# Redesigning a minibinder for a Streptomyces acyl carrier protein

The target is an acyl carrier protein from an unclassified Streptomyces: MDTIDPTDSLAVVAAAIAGEVEIATAELDLDCPIRSIPGLESVKLLRAIAEIERVRSVAIPDDFLFEAETARELAGLIEGLPKESS

The starting binder has 91 residues: NPRYPDYPPESQAYRNLAFAVAIGVRTVGRIARRRGSRRFARLARRALRALEERAPSEELERLFDELLEIVARYGGFRLEDVRRRMAAADQ

Here is the predicted structure of the unmutated complex.
């Protein structure tokens, strides 16, 4: 399925990050440190985080960004967040 | 022999520092909006511009210290843990 399920936190996180570094989502190593992902500059990470927040309708606490070492870990933390109310 | 090492922008040490500054930018930006502070907003924008321009690591360290002072006073969370983790990663 080529469409990203917006309720699947891992898929959303992976797609947002892979999009910033211009690789296919399936090529992203979910288990390497985010800060070591080739081409992922800090500004690109900020853009990816904003996209994740938009798609998942969540507010990501800033301390998640240093607690999570990998994209998989970040997705796990995000999965537990409540959706923001309209 | 510089007094402070200037990490190349592609190095892991630089990337770790830039990541920490980016977290600070988000946090101080939120604090600035909550408090209506143009001063904090200008600092967050200055730090973001420094990241975009790949400023020398010494400048990013100074910006991080400024951001961290605000986070420690008004933010209520542990940005210091990020700095400590960066130092450990450099070992």
């Amino acid at each position: 399925m080529d469409t990203i399920d917006p309720t699947d936190s891992l898929a959303v996180v992976a797609a947002a990050i892979a999009g910033e570094v211009e690789i296919a989502t399936a090529e992203l190593d979910l288990d390497c440190p985010i800060r070591s992902i080739p081409g992922l500059e800090s500004v690109k990470l900020l853009r990816a985080i904003a996209e994740i927040e938009r798609v998942r309708s969540v507010a990501i606490p800033d301390d998640f960004l240093f607690e999570a070492e990998t994209a998989r870990e970040l997705a796990g933390l995000i999965e537990g967040l409540p959706k923001e109310s309209s | 022999n510089p007094r402070y090492p200037d990490y190349p922008p592609e190095s892991q040490a630089y990337r770790n520092l830039a990541f920490a500054v980016a977290i600070g930018v988000r946090t101080v930006g939120r604090i600035a909006r909550r408090r209506g502070s143009r001063r904090f907003a200008r600092l967050a924008r200055r730090a973001l511009r420094a990241l975009e321009e790949r400023a020398p690591s010494e400048e990013l360290e100074r910006l991080f210290d400024e951001l961290l002072e605000i986070v420690a006073r008004y933010g209520g969370f542990r940005l210091e843990d990020v700095r400590r983790r960066m130092a450990a990663a450099d070992q």

The target's site is mostly helical, mixing hydrophobic residues (Leu45, Leu46, Leu65, Phe66) with charged ones (Arg35, Glu41, Glu53, Asp62). Every structure and binding effect here is computed, not measured.

Each variant changes binder residues in the best design so far, called the reference, and is compared with it. Changes carry forward only where stated.

## Gln12→Trp + Asn16→Asp + Ile23→Val

In helix 1, Gln12 hydrogen-bonds to target Arg35 and Ser36, Asn16 grazes that arginine, and Ile23 packs against target Leu65 and Phe66. Would these changes make the modelled complex more or less stable?

Result: Much less stable. No reliable pose emerges. Lost hydrogen bonds and reduced packing may both contribute.

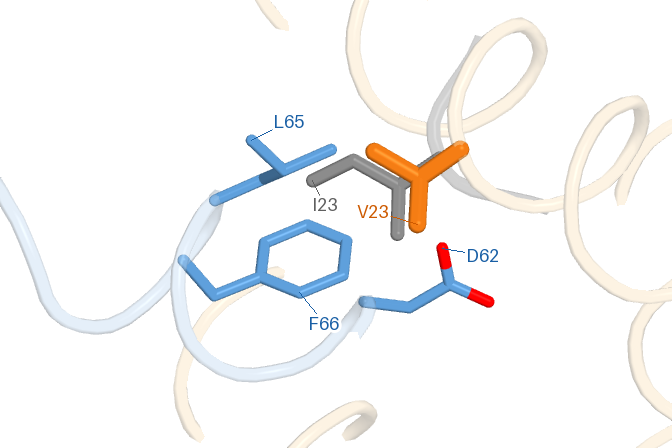
Ile23→Val beside target Asp62, Leu65 and Phe66, with the old side chain gray, the new orange and the target's residues blue. Dashes in these pictures mark polar contacts in a single prediction; the text counts only contacts that most of the models share.

## Phe19→Leu

Phe19, in helix 1, rests on target Arg35 and Leu45. Would leucine strengthen the predicted grip?

Result: No, it weakens it. Leu19 keeps only the Arg35 contact, suggesting that a larger side chain is needed to reach Leu45.

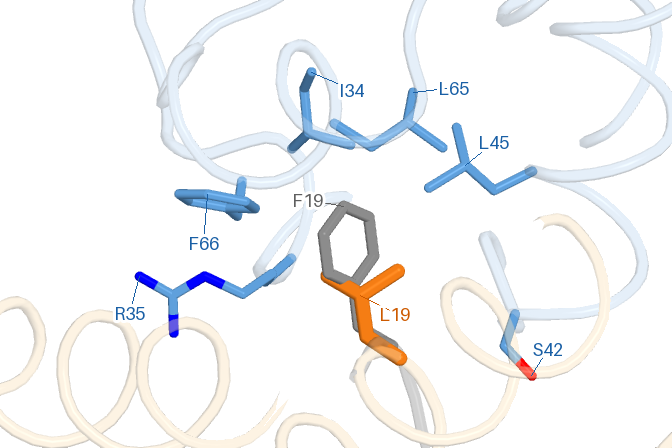
Phe19→Leu near target Arg35 and Leu45.

## Ala18→Lys + Arg78→Thr

Ala18 brushes target Ser42, while loop residue Arg78 has no steady partner. Is this variant predicted to outperform the reference?

Result: No, it underperforms badly. Its placement is uncertain. Lysine might crowd Ser42, but the sparse original contacts explain little.

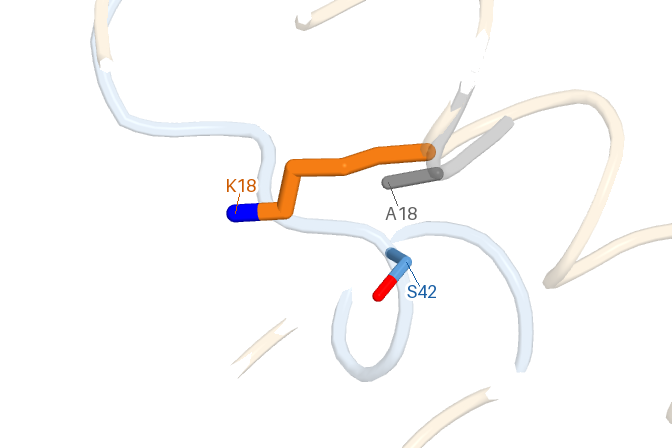
Ala18→Lys beside target Ser42.

## Glu52→Met + Arg85→Leu

Glu52, in helix 2, skims target Val43. Arg85, in helix 4, packs against target Phe66 and hydrogen-bonds to its backbone. Would the modelled complex gain or lose stability?

Result: It is about equally stable. Met52 still skims Val43, and Leu85 packs against Arg35 and Phe66, perhaps offsetting the lost hydrogen bond.

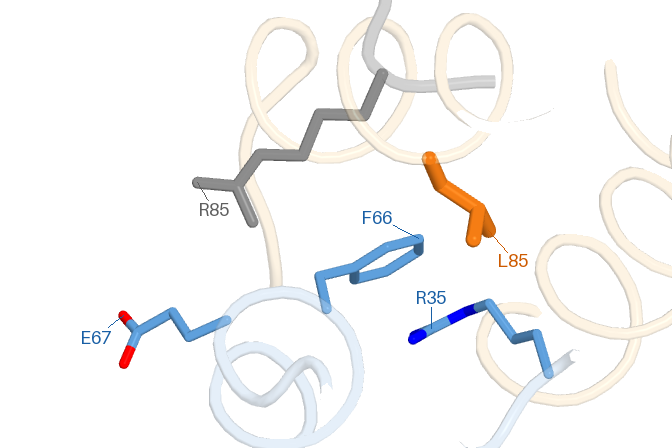
Arg85→Leu near target Arg35 and Phe66.

## Arg26→Ala + Arg78→Glu

Arg26, in helix 1, forms salt bridges with target Glu53 and Asp62, hydrogen-bonds to the Ile60 backbone and packs against Leu46 and Leu65. Arg78 lacks lasting contacts. Would this pair tighten predicted binding?

Result: No, it weakens it greatly. No convincing pose remains. Alanine cannot pair with the acids, a likely cause, though Glu78 may contribute.

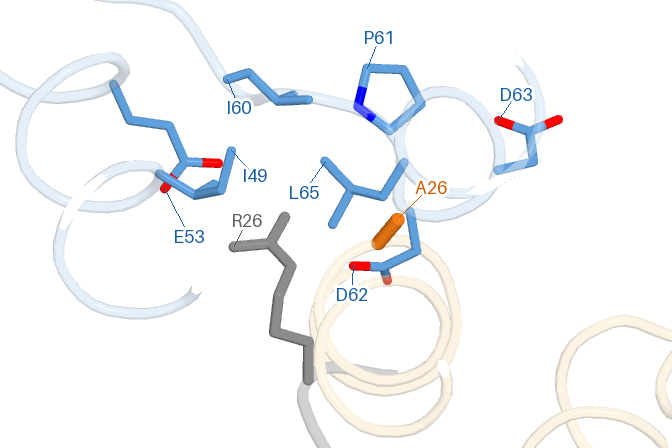
Arg26→Ala overlaid on the reference pose, near target Glu53 and Asp62.

## Arg15→Ile + Arg26→Pro + Glu52→Asp

Arg15 hydrogen-bonds to the target backbone at Arg35, Ile37 and Leu40. Arg26 bridges the target's two acids, and Glu52 grazes target Val43. Should we expect this variant to beat the reference?

Result: No, it falls far behind. The model cannot place it confidently. Both arginines' polar contacts become impossible, and proline may distort helix 1.

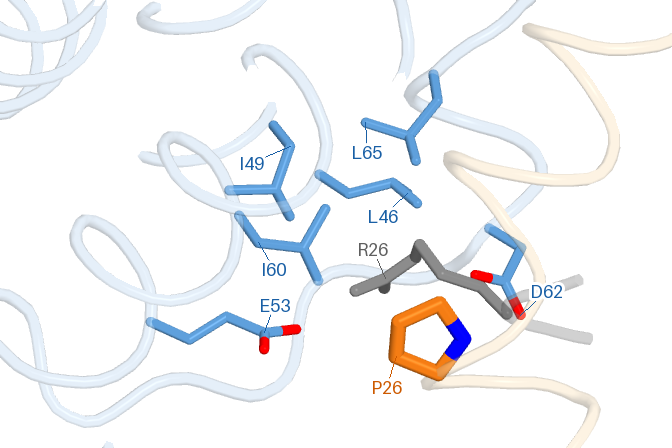
Arg26→Pro overlaid on the reference pose, near target Glu53, Ile60 and Asp62.

## Asn16→Thr + Arg26→Lys + Arg54→His

Asn16 brushes target Arg35, Arg26 pairs with target Glu53 and Asp62, and loop residue Arg54 pairs with target Glu41. Would computed stability rise or fall?

Result: It falls. Lys26 keeps both salt bridges but packs against target Ile49 instead of Leu46. Thr16 and His54 make only glancing contacts. Losing the Glu41 bridge may add to the cost.

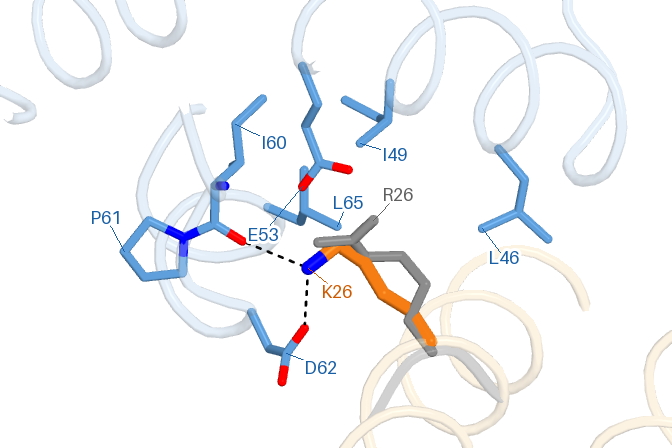
Arg26→Lys among target Leu46, Ile49, Glu53 and Asp62.

## Gln12→Ala + Phe19→Trp + Glu52→Ser

Gln12 hydrogen-bonds to target Arg35 and Ser36, Phe19 covers target Leu45, and Glu52 skims target Val43. Would these changes strengthen the modelled grip?

Result: No, they weaken it. Without a trustworthy pose, no single change can be blamed, although alanine cannot make glutamine's side-chain hydrogen bonds.

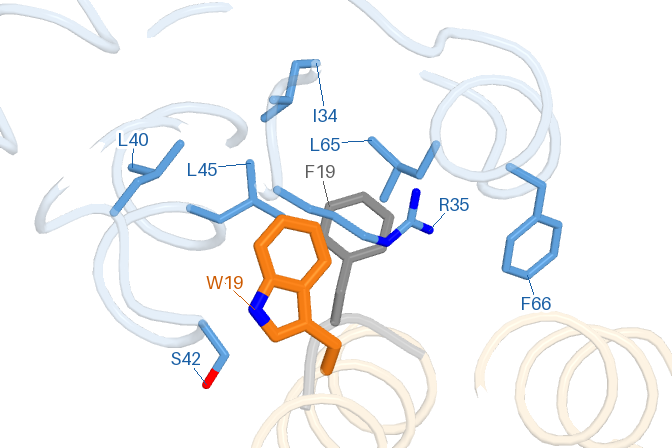
Phe19→Trp near target Ile34, Arg35 and Leu45.

## Met86→Phe

Met86, in helix 4, makes no steady contact with the target. Is phenylalanine predicted to outperform it?

Result: Yes, and this variant becomes the reference. Phe86 packs against target Arg35 and Phe66. Its rigid ring probably suits both the arginine's long side chain and the neighbouring aromatic surface.

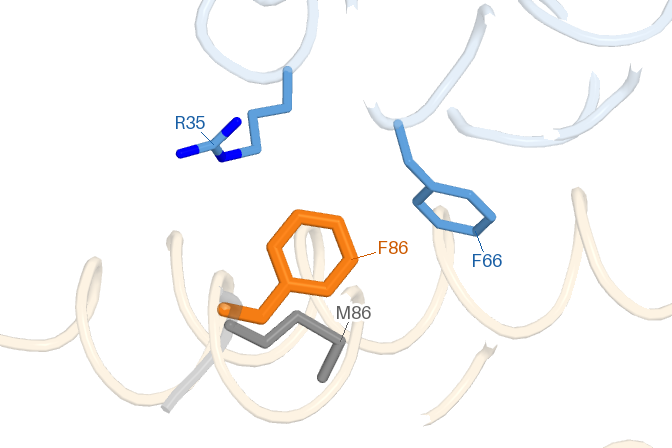
Met86→Phe beside target Arg35 and Phe66.

## Ala18→Met + Arg54→Glu + Arg85→Ala

Ala18 and Arg54 lightly touch target Ser42 and Glu41, respectively, while Arg85 holds target Phe66. Would the predicted complex be more or less stable?

Result: Far less stable. No dependable pose is found. Crowding at position 18, repulsion from Glu41 and lost packing on Phe66 are all plausible.

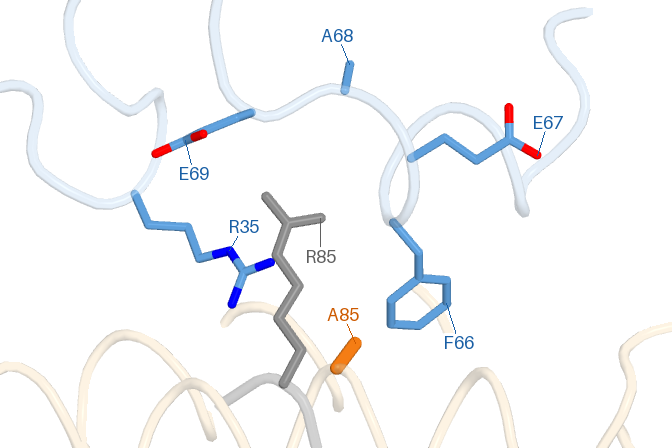
Arg85→Ala near target Phe66 and Glu67.

## Asn16→Asp + Phe77→Met

In this reference, Asn16 hydrogen-bonds to target Arg35, and loop residue Phe77 lies against target Asp63 and Phe66. Would this pair improve the computed grip?

Result: No, binding stays roughly where it was. Asp16 only grazes Arg35 and Met77 has no steady partner, so the original contacts seem dispensable here.

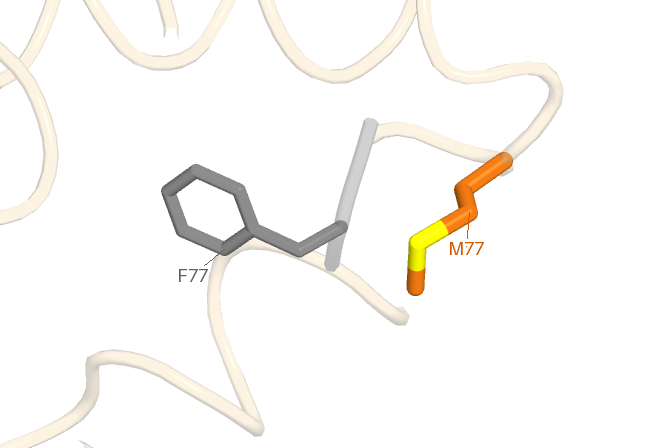
Phe77→Met, with the old binder overlaid on the new pose and no target residue close enough to draw.

## Ala18→Ser + Ala20→Val

In helix 1, Ala18 brushes target Ser42, and Ala20 has no regular target contact. Does this variant outperform the reference in the prediction?

Result: Yes, and both changes carry forward. Neither adds contacts, but the binder's Thr27 gains a backbone hydrogen bond to target Asp62. The helix may settle differently, though the contacts leave the cause unclear.

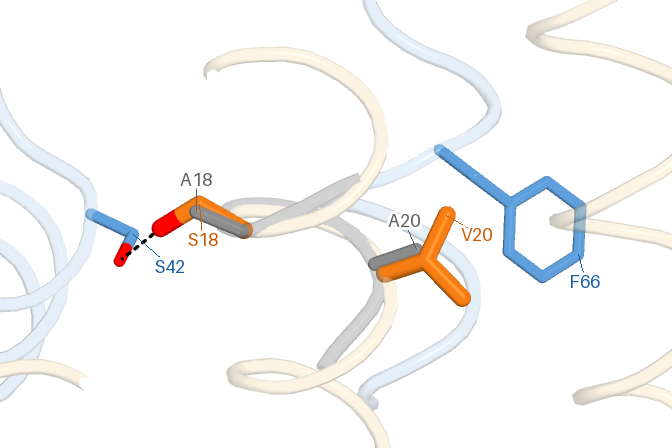
Ala18→Ser + Ala20→Val, with target Ser42 and Phe66.

## Gln12→Arg + Phe77→Tyr

Gln12 hydrogen-bonds to the backbone of target Arg35, while Phe77 now lacks a steady contact. Would the modelled complex gain or lose stability?

Result: It loses stability. Tyr77 hydrogen-bonds to the target's Asp63 backbone and packs against Phe66, but Arg12 finds no partner. The pose shifts, bringing binder Tyr4 onto the target and separating binder Arg26 from target Leu65. Repulsion between Arg12 and target Arg35 could be involved.

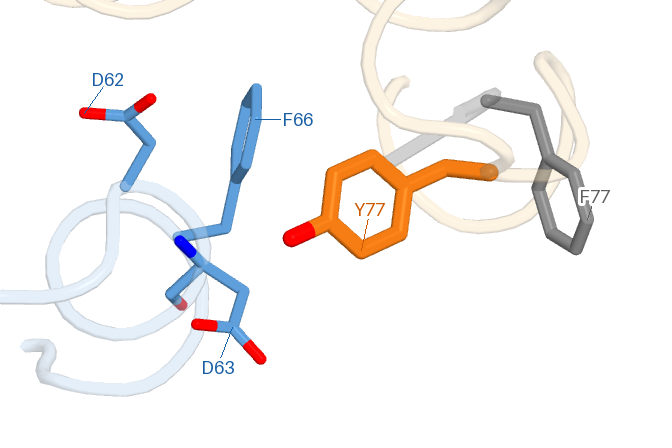
Phe77→Tyr, with the old binder overlaid on the new pose, near target Asp62, Asp63 and Phe66.

## Gln12→Arg + Ser18→Ala

Gln12 bonds to the target's Arg35 backbone, and Ser18 grazes target Ser42. Would these changes strengthen predicted binding?

Result: No, they weaken it sharply. The pose is unresolved. Both Arg12 variants fare poorly, which casts suspicion on that residue, but undoing Ser18 may also matter.

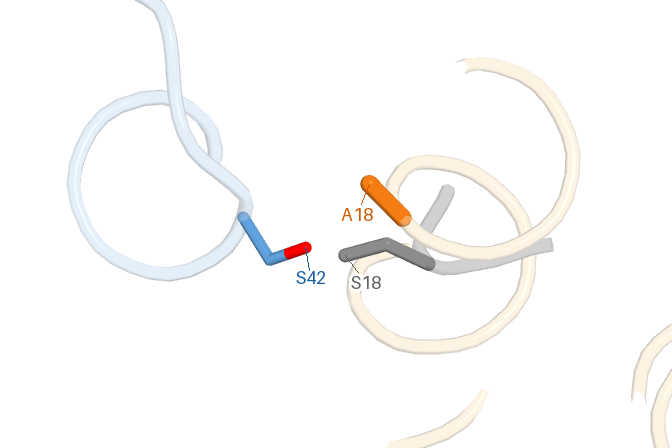
Ser18→Ala beside target Ser42.

## Phe19→Trp + Gly29→Leu + Phe77→Tyr

Phe19 packs against target Arg35, Glu41, Ser42 and Leu45. Neither Gly29, in helix 1, nor Phe77 has a steady target partner. Is this variant expected to surpass the reference?

Result: Yes, and it becomes the reference. Trp19 spans target Ile34, Arg35, Leu40, Ser42 and Leu45, and Tyr77 packs against Asp62 and Phe66, although binder Gln12 and Thr27 each lose a hydrogen bond. Leu29 makes no steady contact but may stabilize the helix. Broader packing plausibly helps, yet both aromatics appeared in weaker variants, so context matters.

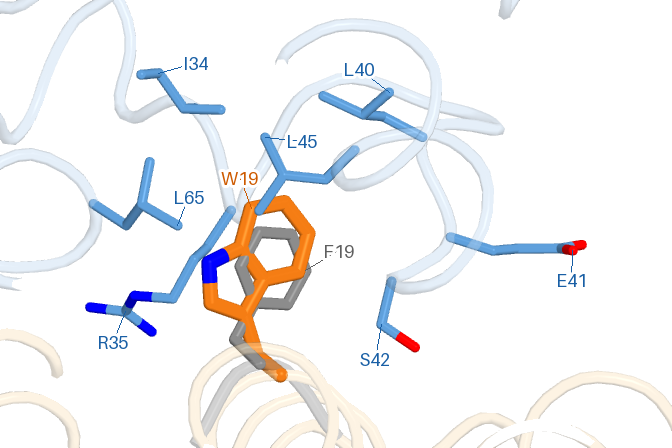
Phe19→Trp among target Ile34, Arg35, Leu40 and Leu45.

## Arg30→Gln + Leu48→Tyr + Asp90→Lys

Arg30 forms a salt bridge with target Asp62, as Asp90 does with target Arg35. Leu48, in helix 2, skims target Val43 and Leu46. Would computed stability rise or fall?

Result: It falls steeply. Tyr48 packs against both neighbours, but the two salt bridges vanish and binder Trp19 loses some packing. The charge pairs probably outweigh the added surface.

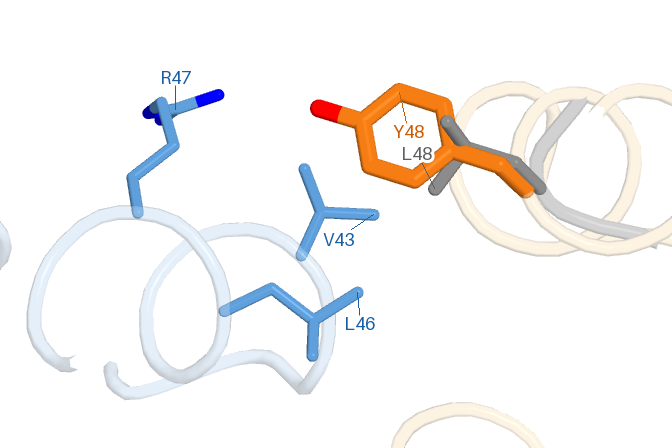
Leu48→Tyr near target Val43 and Leu46.

## Asn16→Gln + Ala22→Leu

Asn16 hydrogen-bonds to target Arg35, and Ala22, in helix 1, sits against target Ser42 and Leu46. Would longer side chains strengthen the modelled grip?

Result: No, they weaken it greatly. Gln16 loses the bond, while Leu22 additionally reaches target Leu45, possibly overfilling a tight space.

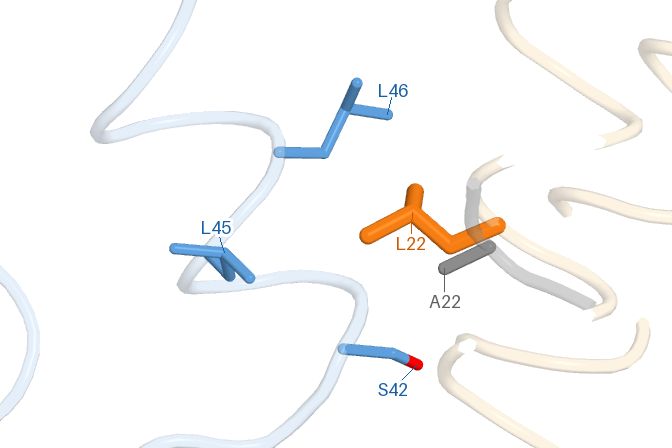
Asn16→Gln's companion change, Ala22→Leu, beside target Ser42, Leu45 and Leu46.

## Ala22→Trp

Ala22 nestles against target Ser42 and Leu46. Is tryptophan predicted to do better?

Result: No, it does far worse. Trp22 adds target Leu45 and Leu65, but binder Arg15, Arg26 and Tyr77 each lose a packing contact. Bulk here seems to wedge the partners apart.

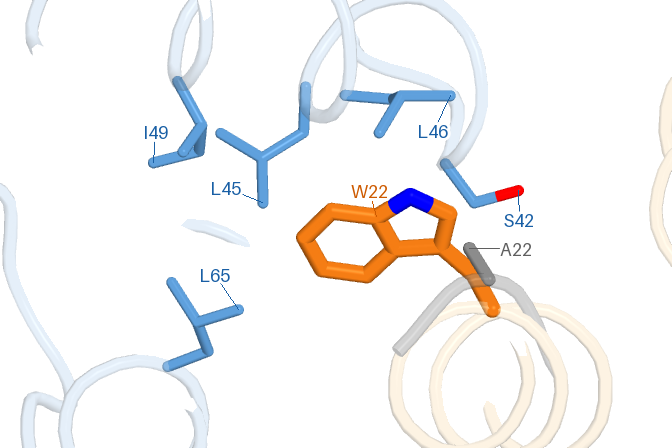
Ala22→Trp among target Ser42, Leu45, Leu46 and Leu65.

## Asn16→Phe + Arg54→Gln

Asn16 hydrogen-bonds to target Arg35, and Arg54 brushes target Glu41. Would the predicted complex be more or less stable?

Result: Much less stable. Gln54 loses contact and Phe16 packs against Arg35, while binder Arg15 loses its hydrogen bonds to target Ile37 and Leu40. The ring may displace this neighbouring arginine.

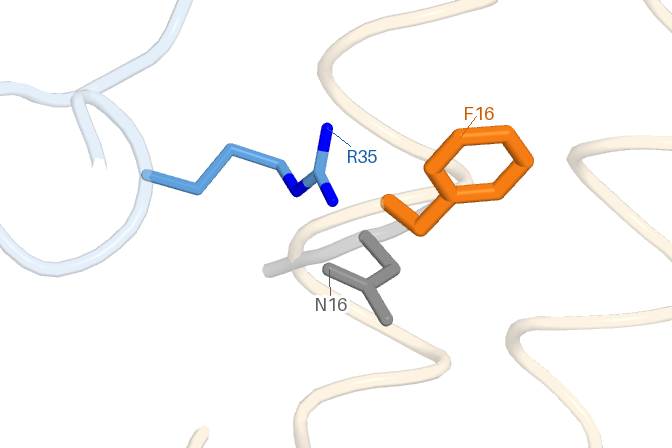
Asn16→Phe beside target Arg35.

## What the target wants

The best design carries Ala18→Ser + Phe19→Trp + Ala20→Val + Gly29→Leu + Phe77→Tyr + Met86→Phe. It has a confidently modelled interface and is predicted to bind far better than the start.

Its sequence is: NPRYPDYPPESQAYRNLSWVVAIGVRTVLRIARRRGSRRFARLARRALRALEERAPSEELERLFDELLEIVARYGGYRLEDVRRRFAAADQ

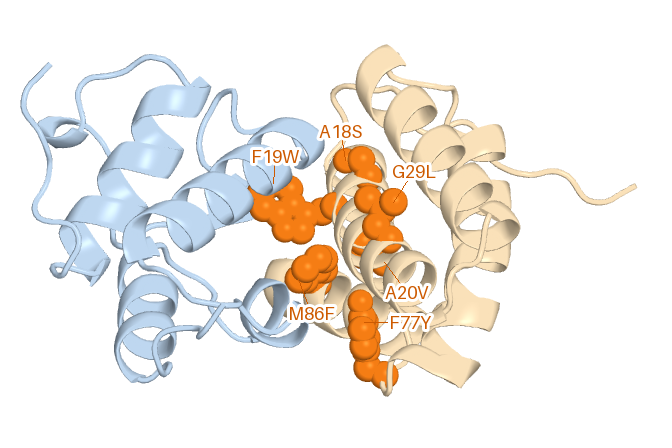
The final complex, with the target pale blue, the binder pale orange and side chains that differ from the start as orange spheres.

The predictions favor a binder whose first helix carries the interface: Arg15 bonding to the target's backbone, a large aromatic at 19 over target Leu45, a small residue at 22, hydrophobic Ile23 against target Leu65 and Phe66, and Arg26 and Arg30 facing the acidic patch of target Glu53 and Asp62. Helix 4 adds an aromatic at 86 against target Arg35 and Phe66, and Asp90 pairs with that arginine. Binder positions 77 and 85 appear more flexible in what they accept.

They disfavor bulk at binder position 22 and leucine at 19. Less certainly, since these changes came in groups, they argue against long side chains at 18, arginine at 12, a ring at 16 and breaking the salt bridges. Extra contacts seem to pay only when the surrounding interface stays largely in place.